The target was a tail fiber assembly protein from Salmonella enterica, possibly a single domain of it; proteins of this family help phage tail fibers fold and assemble.

Target sequence: MSYHHGMPFDPQNTDVKETDQFGRKYATRYCTGTGQRDVFPSPIHATEAARIKAQEISVAVSQIVIVQTRLLTSPKDTELNKYLEDWRRYLLEMYDINPANAPQQVGLWPKKPTEV

The starting binder was a minibinder of 75 residues, built mainly from two long helices joined by a loop. The model could not place it dependably on the target, so no starting contacts could be described. Structures and outcomes alike were computed, and no experiment has yet tested any of them. Each candidate below was compared with the reference, meaning the best design up to that point.

Starting sequence: SIREDIRLFRRVYRRAREEFREAYEELIEAIRRANGEDPEQELARLEADYEELNFIMERQYRYALYLLLQRLRAA

Here is the predicted structure of the unmutated complex.
Amino acid sequence: MSYHHGMPFDPQNTDVKETDQFGRKYATRYCTGTGQRDVFPSPIHATEAARIKAQEISVAVSQIVIVQTRLLTSPKDTELNKYLEDWRRYLLEMYDINPANAPQQVGLWPKKPTEV
Amino acid sequence: SIREDIRLFRRVYRRAREEFREAYEELIEAIRRANGEDPEQELARLEADYEELNFIMERQYRYALYLLLQRLRAA
């Protein structure tokens, strides 16, 4: 747990492989002073929030189209209909985010649906 | 229904575009009020970012709507 986004490169910290649900990289950093690893997700600022909102609206819209297509051949599939409603809810939750006042921590943003 | 989703997409897209424009206009005005570094380069960069996001959103909206309309006609 030793990396913050934007911190100087440290050759002893090689595990910059963490990606949040929006595809942003964050990583651990080995802190040579304490001998411990730090993990720090980058804050989401207003301009990046606008980009993420646009990206995630596109993701939700694409998923709704895909699920609607699957429902054409299985219209009474209860789990598939729930999955569609989950994506519609995600779309509306993203729609409601104001980029100027968006949550700065990724964990406070809406969570993507998962298909069971 | 597919028809309900078409209406939803239209509403969501219109509002999101309005919000993006408003957010960037507010940021531009804040930069103009600040006595920072050369604001002309920063303003040009922000306007380019805004235009790029608008272009991406328009393409995504049109493609998604096109796909839903195709599926509606097939239903």

The first candidate carried three replacements near the start of the binder: Ser1→Leu in the leading loop, and Phe9→Tyr and Arg11→Tyr in helix 1. With the reference not reliably placed, none of the old residues had a contact that could be trusted. Following these replacements, the binder–target complex was predicted to show impaired binding, and the reference stayed as it was. The new side chains had no dependable placement either, so the contacts could not explain the result.

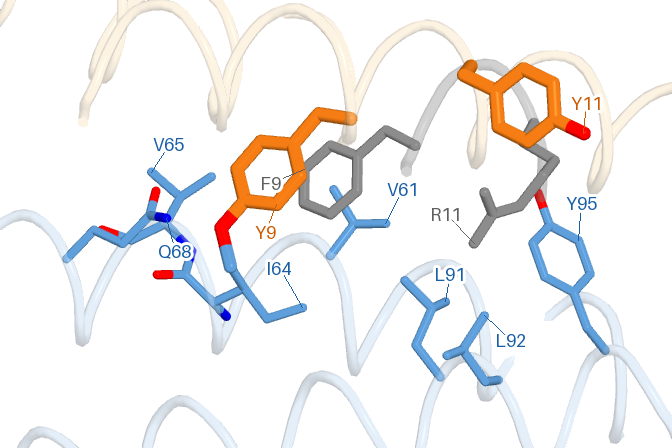
Close-up of the binder's Phe9→Tyr and Arg11→Tyr, old side chains gray and new ones orange, with target residues including Val61, Val65, Leu91 and Tyr95 in blue. Dashes in these pictures mark polar contacts in a single prediction; the text follows the consensus of the predictions, so the two can differ.

The next candidate combined Ile2→Val at the start of helix 1 with Leu53→Phe in helix 2. Neither old residue had a reliable contact. Once the pair was introduced, the binder became a far tighter binder by prediction, and both replacements were carried forward. The model now gave a confident pose: Val2 lightly touched the target's Gln68, while Phe53 lay against the target's Arg51 and Ala54. Phenylalanine's broad, nonpolar ring probably suited the surface around Ala54, though the two changes were not separated.

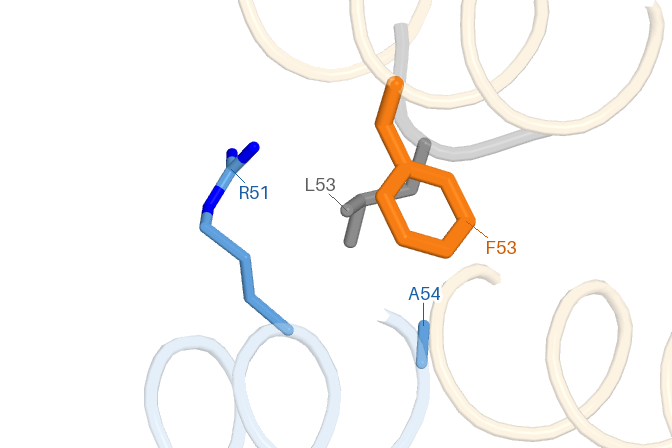
Close-up of the binder's Leu53→Phe beside the target's Arg51 and Ala54.

Tyr13→Phe in helix 1 and Met57→Asn in helix 2 were then tried together. In the reference, Tyr13 had no lasting contact with the target, while Met57 packed against the target's Ala54. With both replacements in place, predicted binding to the target was far weaker than for the reference, which was kept. The confident placement disappeared, leaving no new contacts to describe. A likely contributor was the exchange of a nonpolar side chain for polar asparagine beside Ala54, but the change at position 13 could not be ruled out.

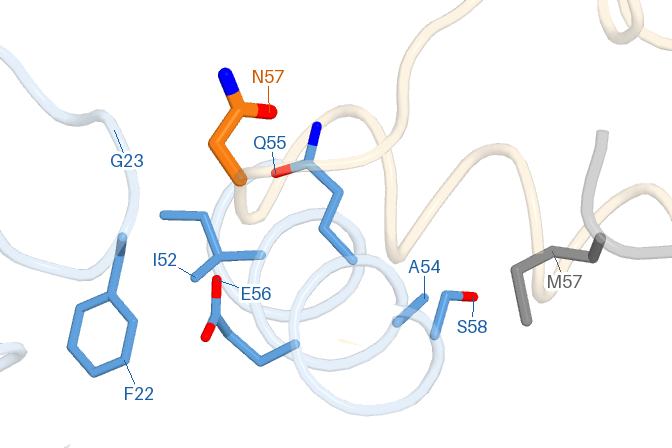
Close-up of the binder's Met57→Asn, with the variant laid onto the earlier design's pose and target residues including Ile52, Ala54 and Ser58 drawn.

Another candidate brought Phe20→Tyr in helix 1 together with Tyr61→Phe and Ala64→Tyr in helix 2. Phe20 had packed on the target's Ala50 and Arg51, Tyr61 had no steady contact, and Ala64 only grazed the target's Val61. In terms of binding the target, the trio presumably made the binder superior to the reference, and all three were carried forward. Tyr20 kept the old packing, added Thr47 and formed a hydrogen bond with Arg51; Tyr64 packed on Val61 and Ser62. Phe61 still made no steady contact, and the binder's Leu27 lost its packing on Thr47. The larger aromatic surface at position 64 and the added hydroxyl at position 20 may both have helped, but neither was isolated.

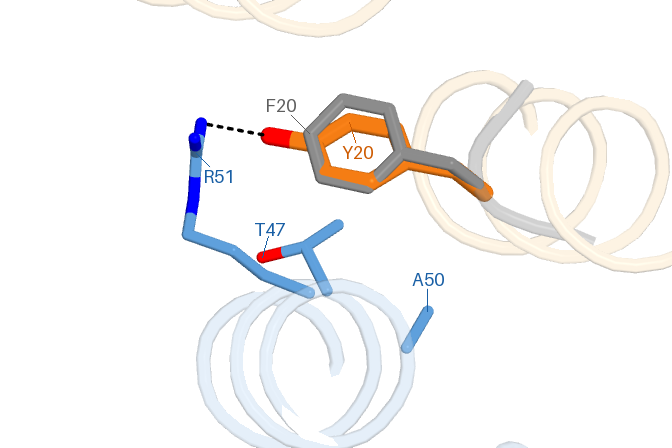
Close-up of the binder's Phe20→Tyr with the target's Thr47, Ala50 and Arg51.

Gln60→Glu, in helix 2, was tested alone. Gln60 had made a hydrogen bond to the target's Ser58. After the replacement, the binder was predicted to show a gain in affinity over the reference, and Glu60 was carried forward. It hydrogen-bonded to Ser58 just as Gln60 had, so the listed contacts did not explain the gain. The new negative charge was the obvious chemical difference and may have been responsible.

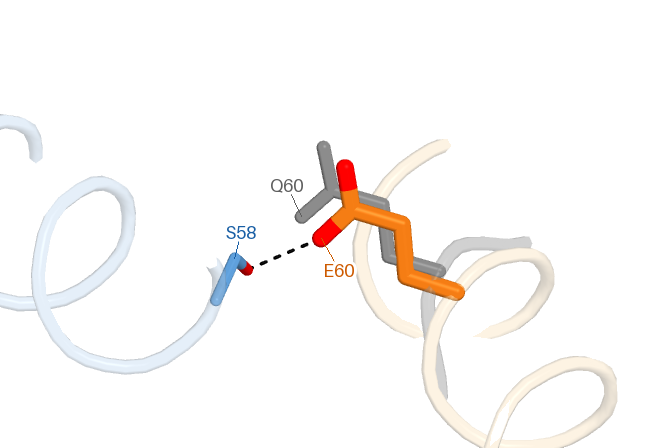
Close-up of the binder's Gln60→Glu facing the target's Ser58.

Ala16→Leu in helix 1 came with Leu67→Gln in helix 2. Ala16 had packed on the target's Ala54, and Leu67 had made slight contact with the target's Val65. Modeling suggested that, upon these replacements, the binder lost affinity for the target, so the reference was unchanged. Leu16 reached Lys53, Ala54 and Ile57, and Gln67 packed on Val65. Elsewhere, however, the binder's Phe9 lost Val65, Arg11 lost Tyr95 and Val12 lost Leu91. The added bulk at position 16 may have disturbed this neighboring packing, although the polar change at position 67 came with it.

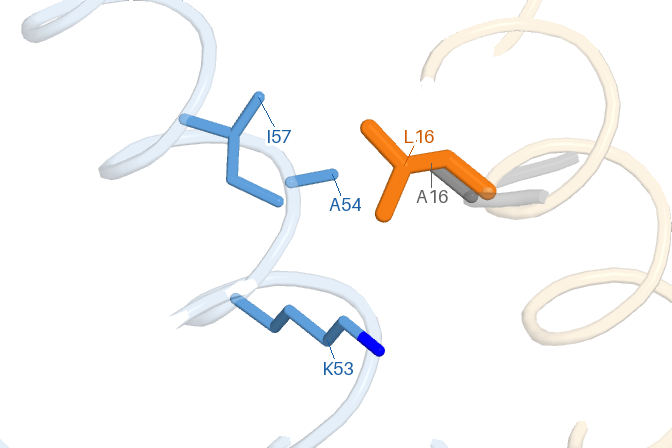
Close-up of the binder's Ala16→Leu with the target's Lys53, Ala54 and Ile57.

Glu37→Pro in the connecting loop and Leu46→Ala in helix 2 were introduced together. Neither old residue had a steady target contact. Following the replacements, the complex showed essentially unchanged predicted binding, and the reference was retained. Pro37 and Ala46 made no steady contact either, which fits positions that contribute little directly to the interface.

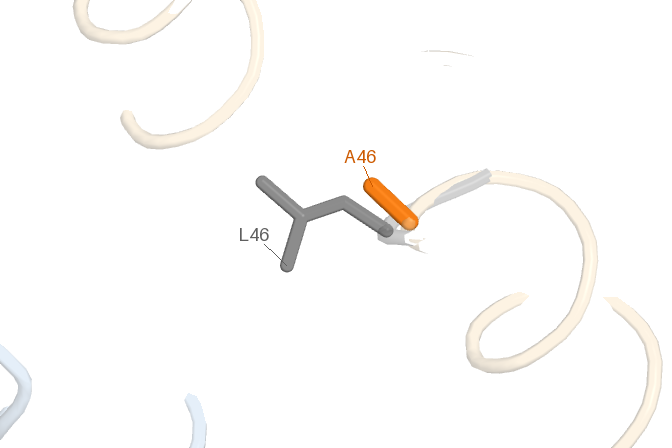
Close-up of the binder's Leu46→Ala, with no target residue close enough to be drawn.

Arg71→Ile, near the end of helix 2, was a single replacement. Arg71 had packed on the target's Thr69 and hydrogen-bonded to it. Once isoleucine was introduced, the binder became neither a tighter nor a weaker binder by prediction, and the reference stood. Ile71 packed on Gln68, Thr69 and Leu72, while the binder's Ala74 gained packing on Leu72. The additional nonpolar contact probably offset the lost hydrogen bond.

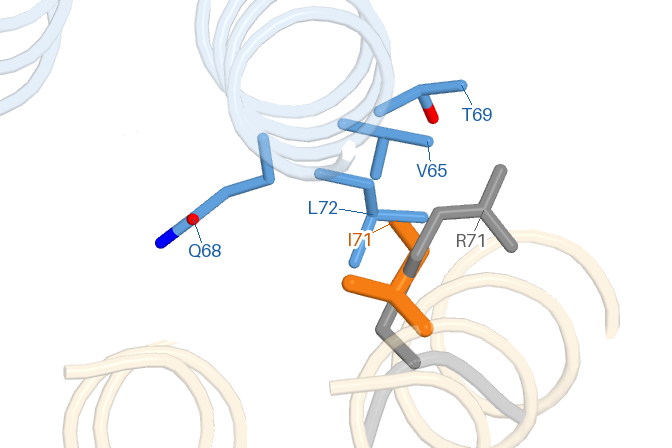
Close-up of the binder's Arg71→Ile with the target's Val65, Gln68, Thr69 and Leu72.

Three helix 1 residues changed in the following candidate: Asp5→Gln, Val12→Thr and Glu26→Phe. Asp5 had formed a hydrogen bond with the target's Gln68 and a salt bridge with its Arg88; Val12 had packed on the target's Ile57, Leu91 and Tyr95; Glu26 had brushed Pro43. With the replacements in place, predicted binding was far weaker than for the reference, which was kept. No dependable pose survived. Uncharged glutamine could not preserve the salt bridge, and threonine was more polar than the valine it replaced, so either change may have contributed.

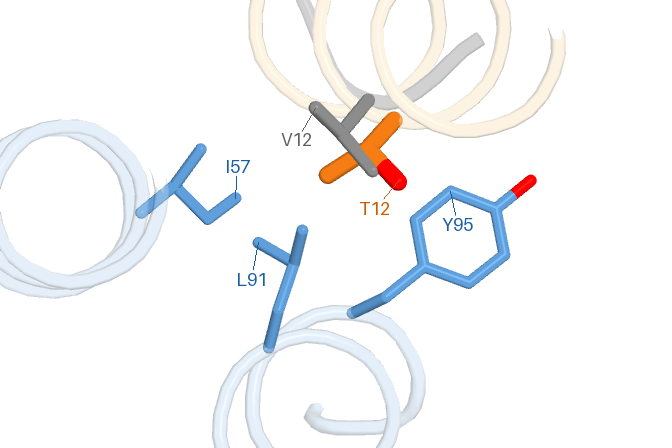
Close-up of the binder's Val12→Thr, laid onto the earlier design's pose, with the target's Ile57, Leu91 and Tyr95.

Ile56→Thr in helix 2 was tried alone at a position without a steady target contact. In terms of binding the target, it presumably left the binder about on par with the reference, which was not replaced. Thr56 also made no steady contact. The binder's Glu52 gained a salt bridge with the target's Arg51, but this brought no clear predicted benefit.

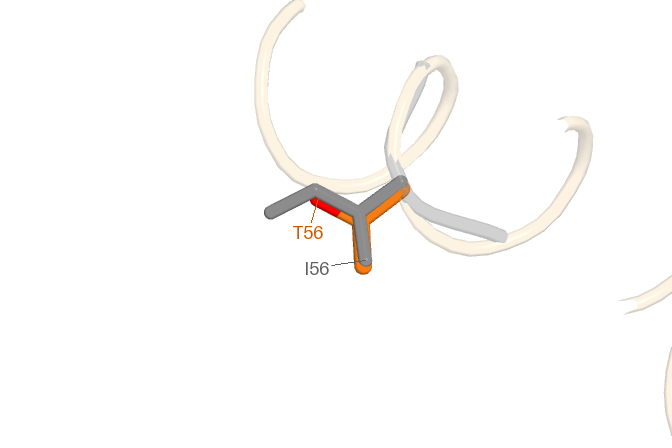
Close-up of the binder's Ile56→Thr, with no target residue close enough to be drawn.

Leu8→Ile, Phe9→Tyr and Glu26→Leu were grouped in helix 1. Leu8 had packed on the target's Leu91 and Leu92, Phe9 on Val61, Ile64, Val65 and Leu91, and Glu26 had lightly touched Pro43. After the replacements, the binder was predicted to show approximate parity in affinity with the reference, which remained in place. Ile8 kept both leucine contacts, Tyr9 packed on Ile57 and Val61, and Leu26 still only touched Pro43. Phe53 gained Gln55 and Leu68 gained Val61, while Tyr13 lost Val61 and Glu19 lost its packing on Lys53. These gains and losses may have balanced out.

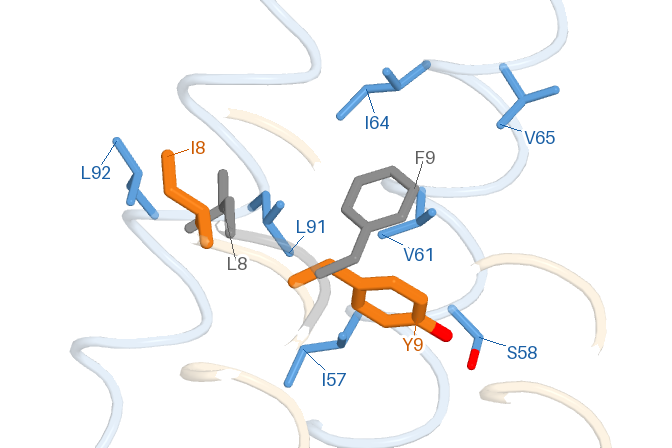
Close-up of the binder's Leu8→Ile and Phe9→Tyr with target residues including Ile57, Val61, Leu91 and Leu92.

Asp5→Glu and Tyr20→Phe in helix 1 were joined by Phe53→Glu in helix 2. Asp5 held the Gln68 hydrogen bond and Arg88 salt bridge; Tyr20 packed on the target's Thr47, Ala50 and Arg51 and hydrogen-bonded to Arg51; Phe53 packed on Ala54. Modeling suggested that, upon these replacements, the binder lost much of its affinity for the target, and the reference was kept. The confident pose was lost. Placing a charged side chain beside Ala54 was a plausible cause, but the other two changes could not be excluded.

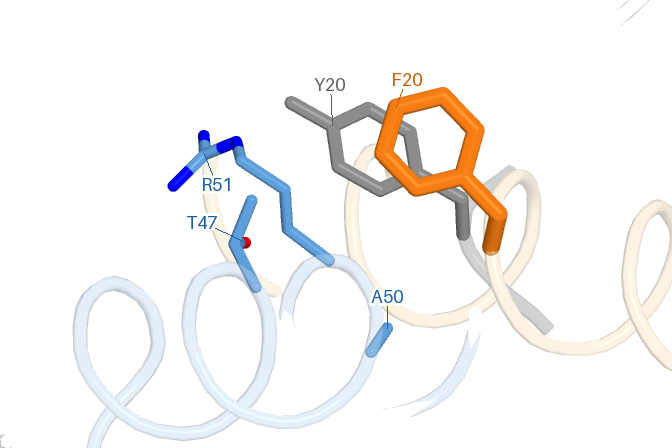
Close-up of the binder's Tyr20→Phe, laid onto the earlier design's pose, with the target's Thr47, Ala50 and Arg51.

Leu65→Gly in helix 2 was another single replacement, at a position with no steady target contact. Following it, the complex showed nearly unchanged predicted binding, and the reference stayed. Gly65 made no steady contact, although the binder's Leu68 gained packing on the target's Gln68. The side chain removed had not been part of the interface, which probably explains the small effect.

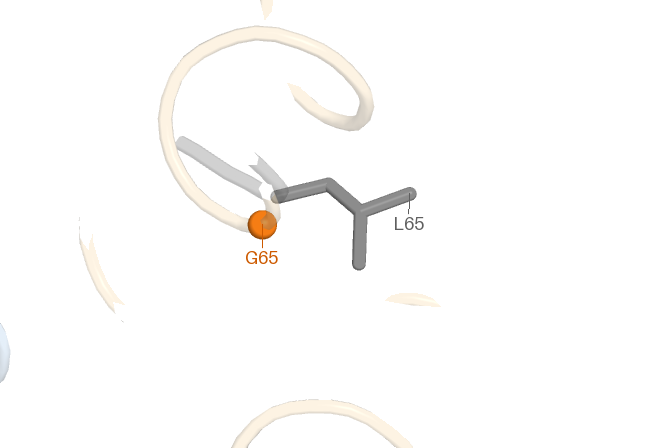
Close-up of the binder's Leu65→Gly, with no target residue close enough to be drawn.

Leu8→Phe in helix 1 was paired with Tyr64→His and Leu67→Lys in helix 2. Leu8 had packed on the target's Leu91 and Leu92, Tyr64 on Val61 and Ser62, and Leu67 had grazed Val65. Once all three were introduced, the binder became neither clearly tighter nor clearly weaker by prediction, so the reference was retained. Phe8 kept its leucine contacts and added Tyr95; His64 and Lys67 kept the old contacts at their positions. Tyr13 gained packing on Ser58, while Phe9 lost Val65 and Val12 lost Leu91. The largely preserved contacts fit the near-neutral result.

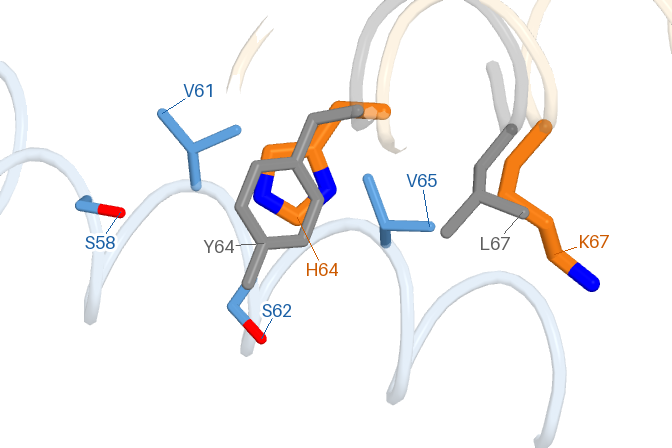
Close-up of the binder's Tyr64→His and Leu67→Lys with the target's Ser58, Val61, Ser62 and Val65.

Arg11→Gln and Glu19→Asp were both in helix 1. Arg11 had packed on the target's Tyr95; Glu19 had packed on Lys53 and Pro99 and formed a salt bridge with Lys53. With these replacements in place, predicted binding was far weaker than for the reference, which was kept. Gln11 still packed on Tyr95 and added a hydrogen bond, while Asp19 kept the salt bridge and Pro99 packing but lost its packing on Lys53. The binder's pose also shifted. Aspartate's shorter side chain may have mattered, but the local contacts alone did not explain so large a loss.

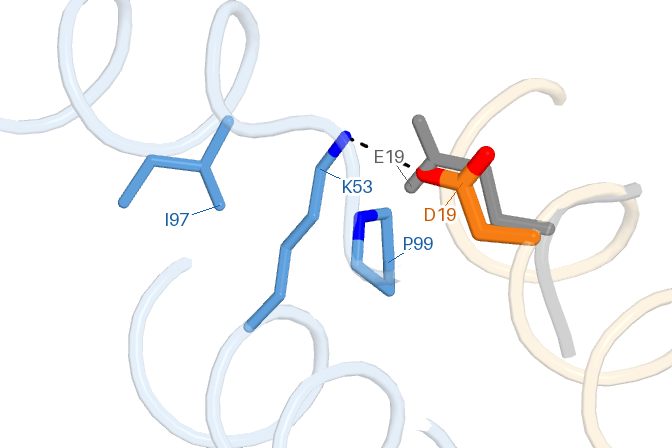
Close-up of the binder's Glu19→Asp with the target's Lys53, Ile97 and Pro99.

Leu27→Val in helix 1 was combined with Glu60→Leu in helix 2. Leu27 had packed on the target's Pro43 and Ile44, and Glu60 had hydrogen-bonded to Ser58. In terms of binding the target, the pair presumably made the binder far inferior to the reference, which was not replaced. Val27 packed on Thr47 instead of Pro43 and Ile44, and Leu60 only skimmed Ser58. Smaller nonpolar bulk at position 27 and the loss of a polar, charged group at position 60 were both plausible causes.

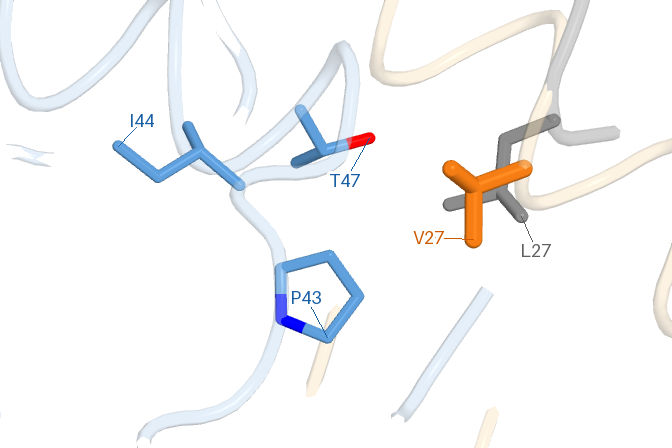
Close-up of the binder's Leu27→Val with the target's Pro43, Ile44 and Thr47.

Val12→Tyr and Tyr13→Ser in helix 1 accompanied Glu60→His in helix 2. Val12 had packed on the target's Ile57, Leu91 and Tyr95; Tyr13 had packed on Val61 and hydrogen-bonded to Ser58; Glu60 had also hydrogen-bonded to Ser58. After the replacements, the binder was predicted to show a large loss in affinity relative to the reference, which was left unchanged. No confident pose remained. Greater bulk at position 12, the lost aromatic ring at position 13 and the lost negative charge at position 60 may each have contributed.

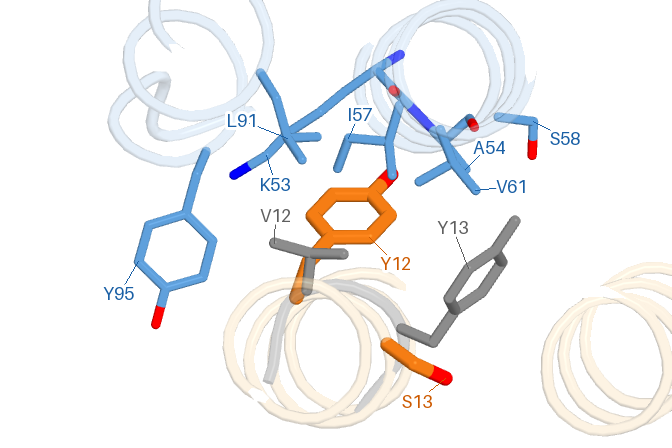
Close-up of the binder's Val12→Tyr and Tyr13→Ser, laid onto the earlier design's pose, with target residues including Ile57, Ser58, Val61, Leu91 and Tyr95.

The overall best was therefore the design that carried Ile2→Val, Leu53→Phe, Phe20→Tyr, Tyr61→Phe, Ala64→Tyr and Gln60→Glu. It was predicted to bind far better than the starting design, with a confident interface.

Final sequence: SVREDIRLFRRVYRRAREEYREAYEELIEAIRRANGEDPEQELARLEADYEEFNFIMEREFRYYLYLLLQRLRAA

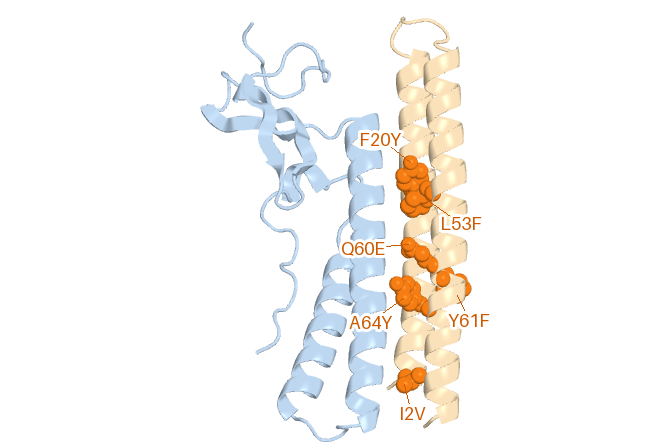
The whole final complex, target pale blue and binder pale orange, with the side chains that differ from the start shown as orange spheres.

The predictions favored a binder that covered the target's helical surface with nonpolar side chains and placed a few polar or charged groups at specific points. In helix 1, positions 8, 9 and 12 met a patch formed by the target's Ile57, Val61, Ile64, Val65, Leu91, Leu92 and Tyr95. Leucine, isoleucine or phenylalanine appeared workable at position 8, and phenylalanine or, less certainly, tyrosine at 9. Valine was the favored choice at 12; threonine and tyrosine appeared there only in combinations that fared far worse.

Farther along, the small Ala16 fit beside Ala54, and Leu27 covered Pro43 and Ile44. Tyr20 joined aromatic packing to a hydrogen bond with Arg51. In helix 2, Phe53 and Met57 offered nonpolar surface to Ala54, where polar or charged substitutes appeared only in much weaker combinations. An aromatic side chain suited position 64, with tyrosine and histidine both plausible.

Among the polar positions, Asp5 matched Arg88 and Gln68, Glu19 matched Lys53, and Glu60 faced Ser58. Glutamate at 60 had the clearest support, because its advantage over glutamine was tested alone. The case for keeping Asp5 and Glu19 was less certain, since their replacements were always bundled with others. Position 71 tolerated either arginine or isoleucine, while positions 56 and 65 appeared to allow change with little predicted effect.

The predictions advised against removing nonpolar cover near Ala54, Pro43 or Ile44, adding bulk at position 16, or giving up the negative charge at position 60. Where changes were made together, these remain cautions rather than separately established rules.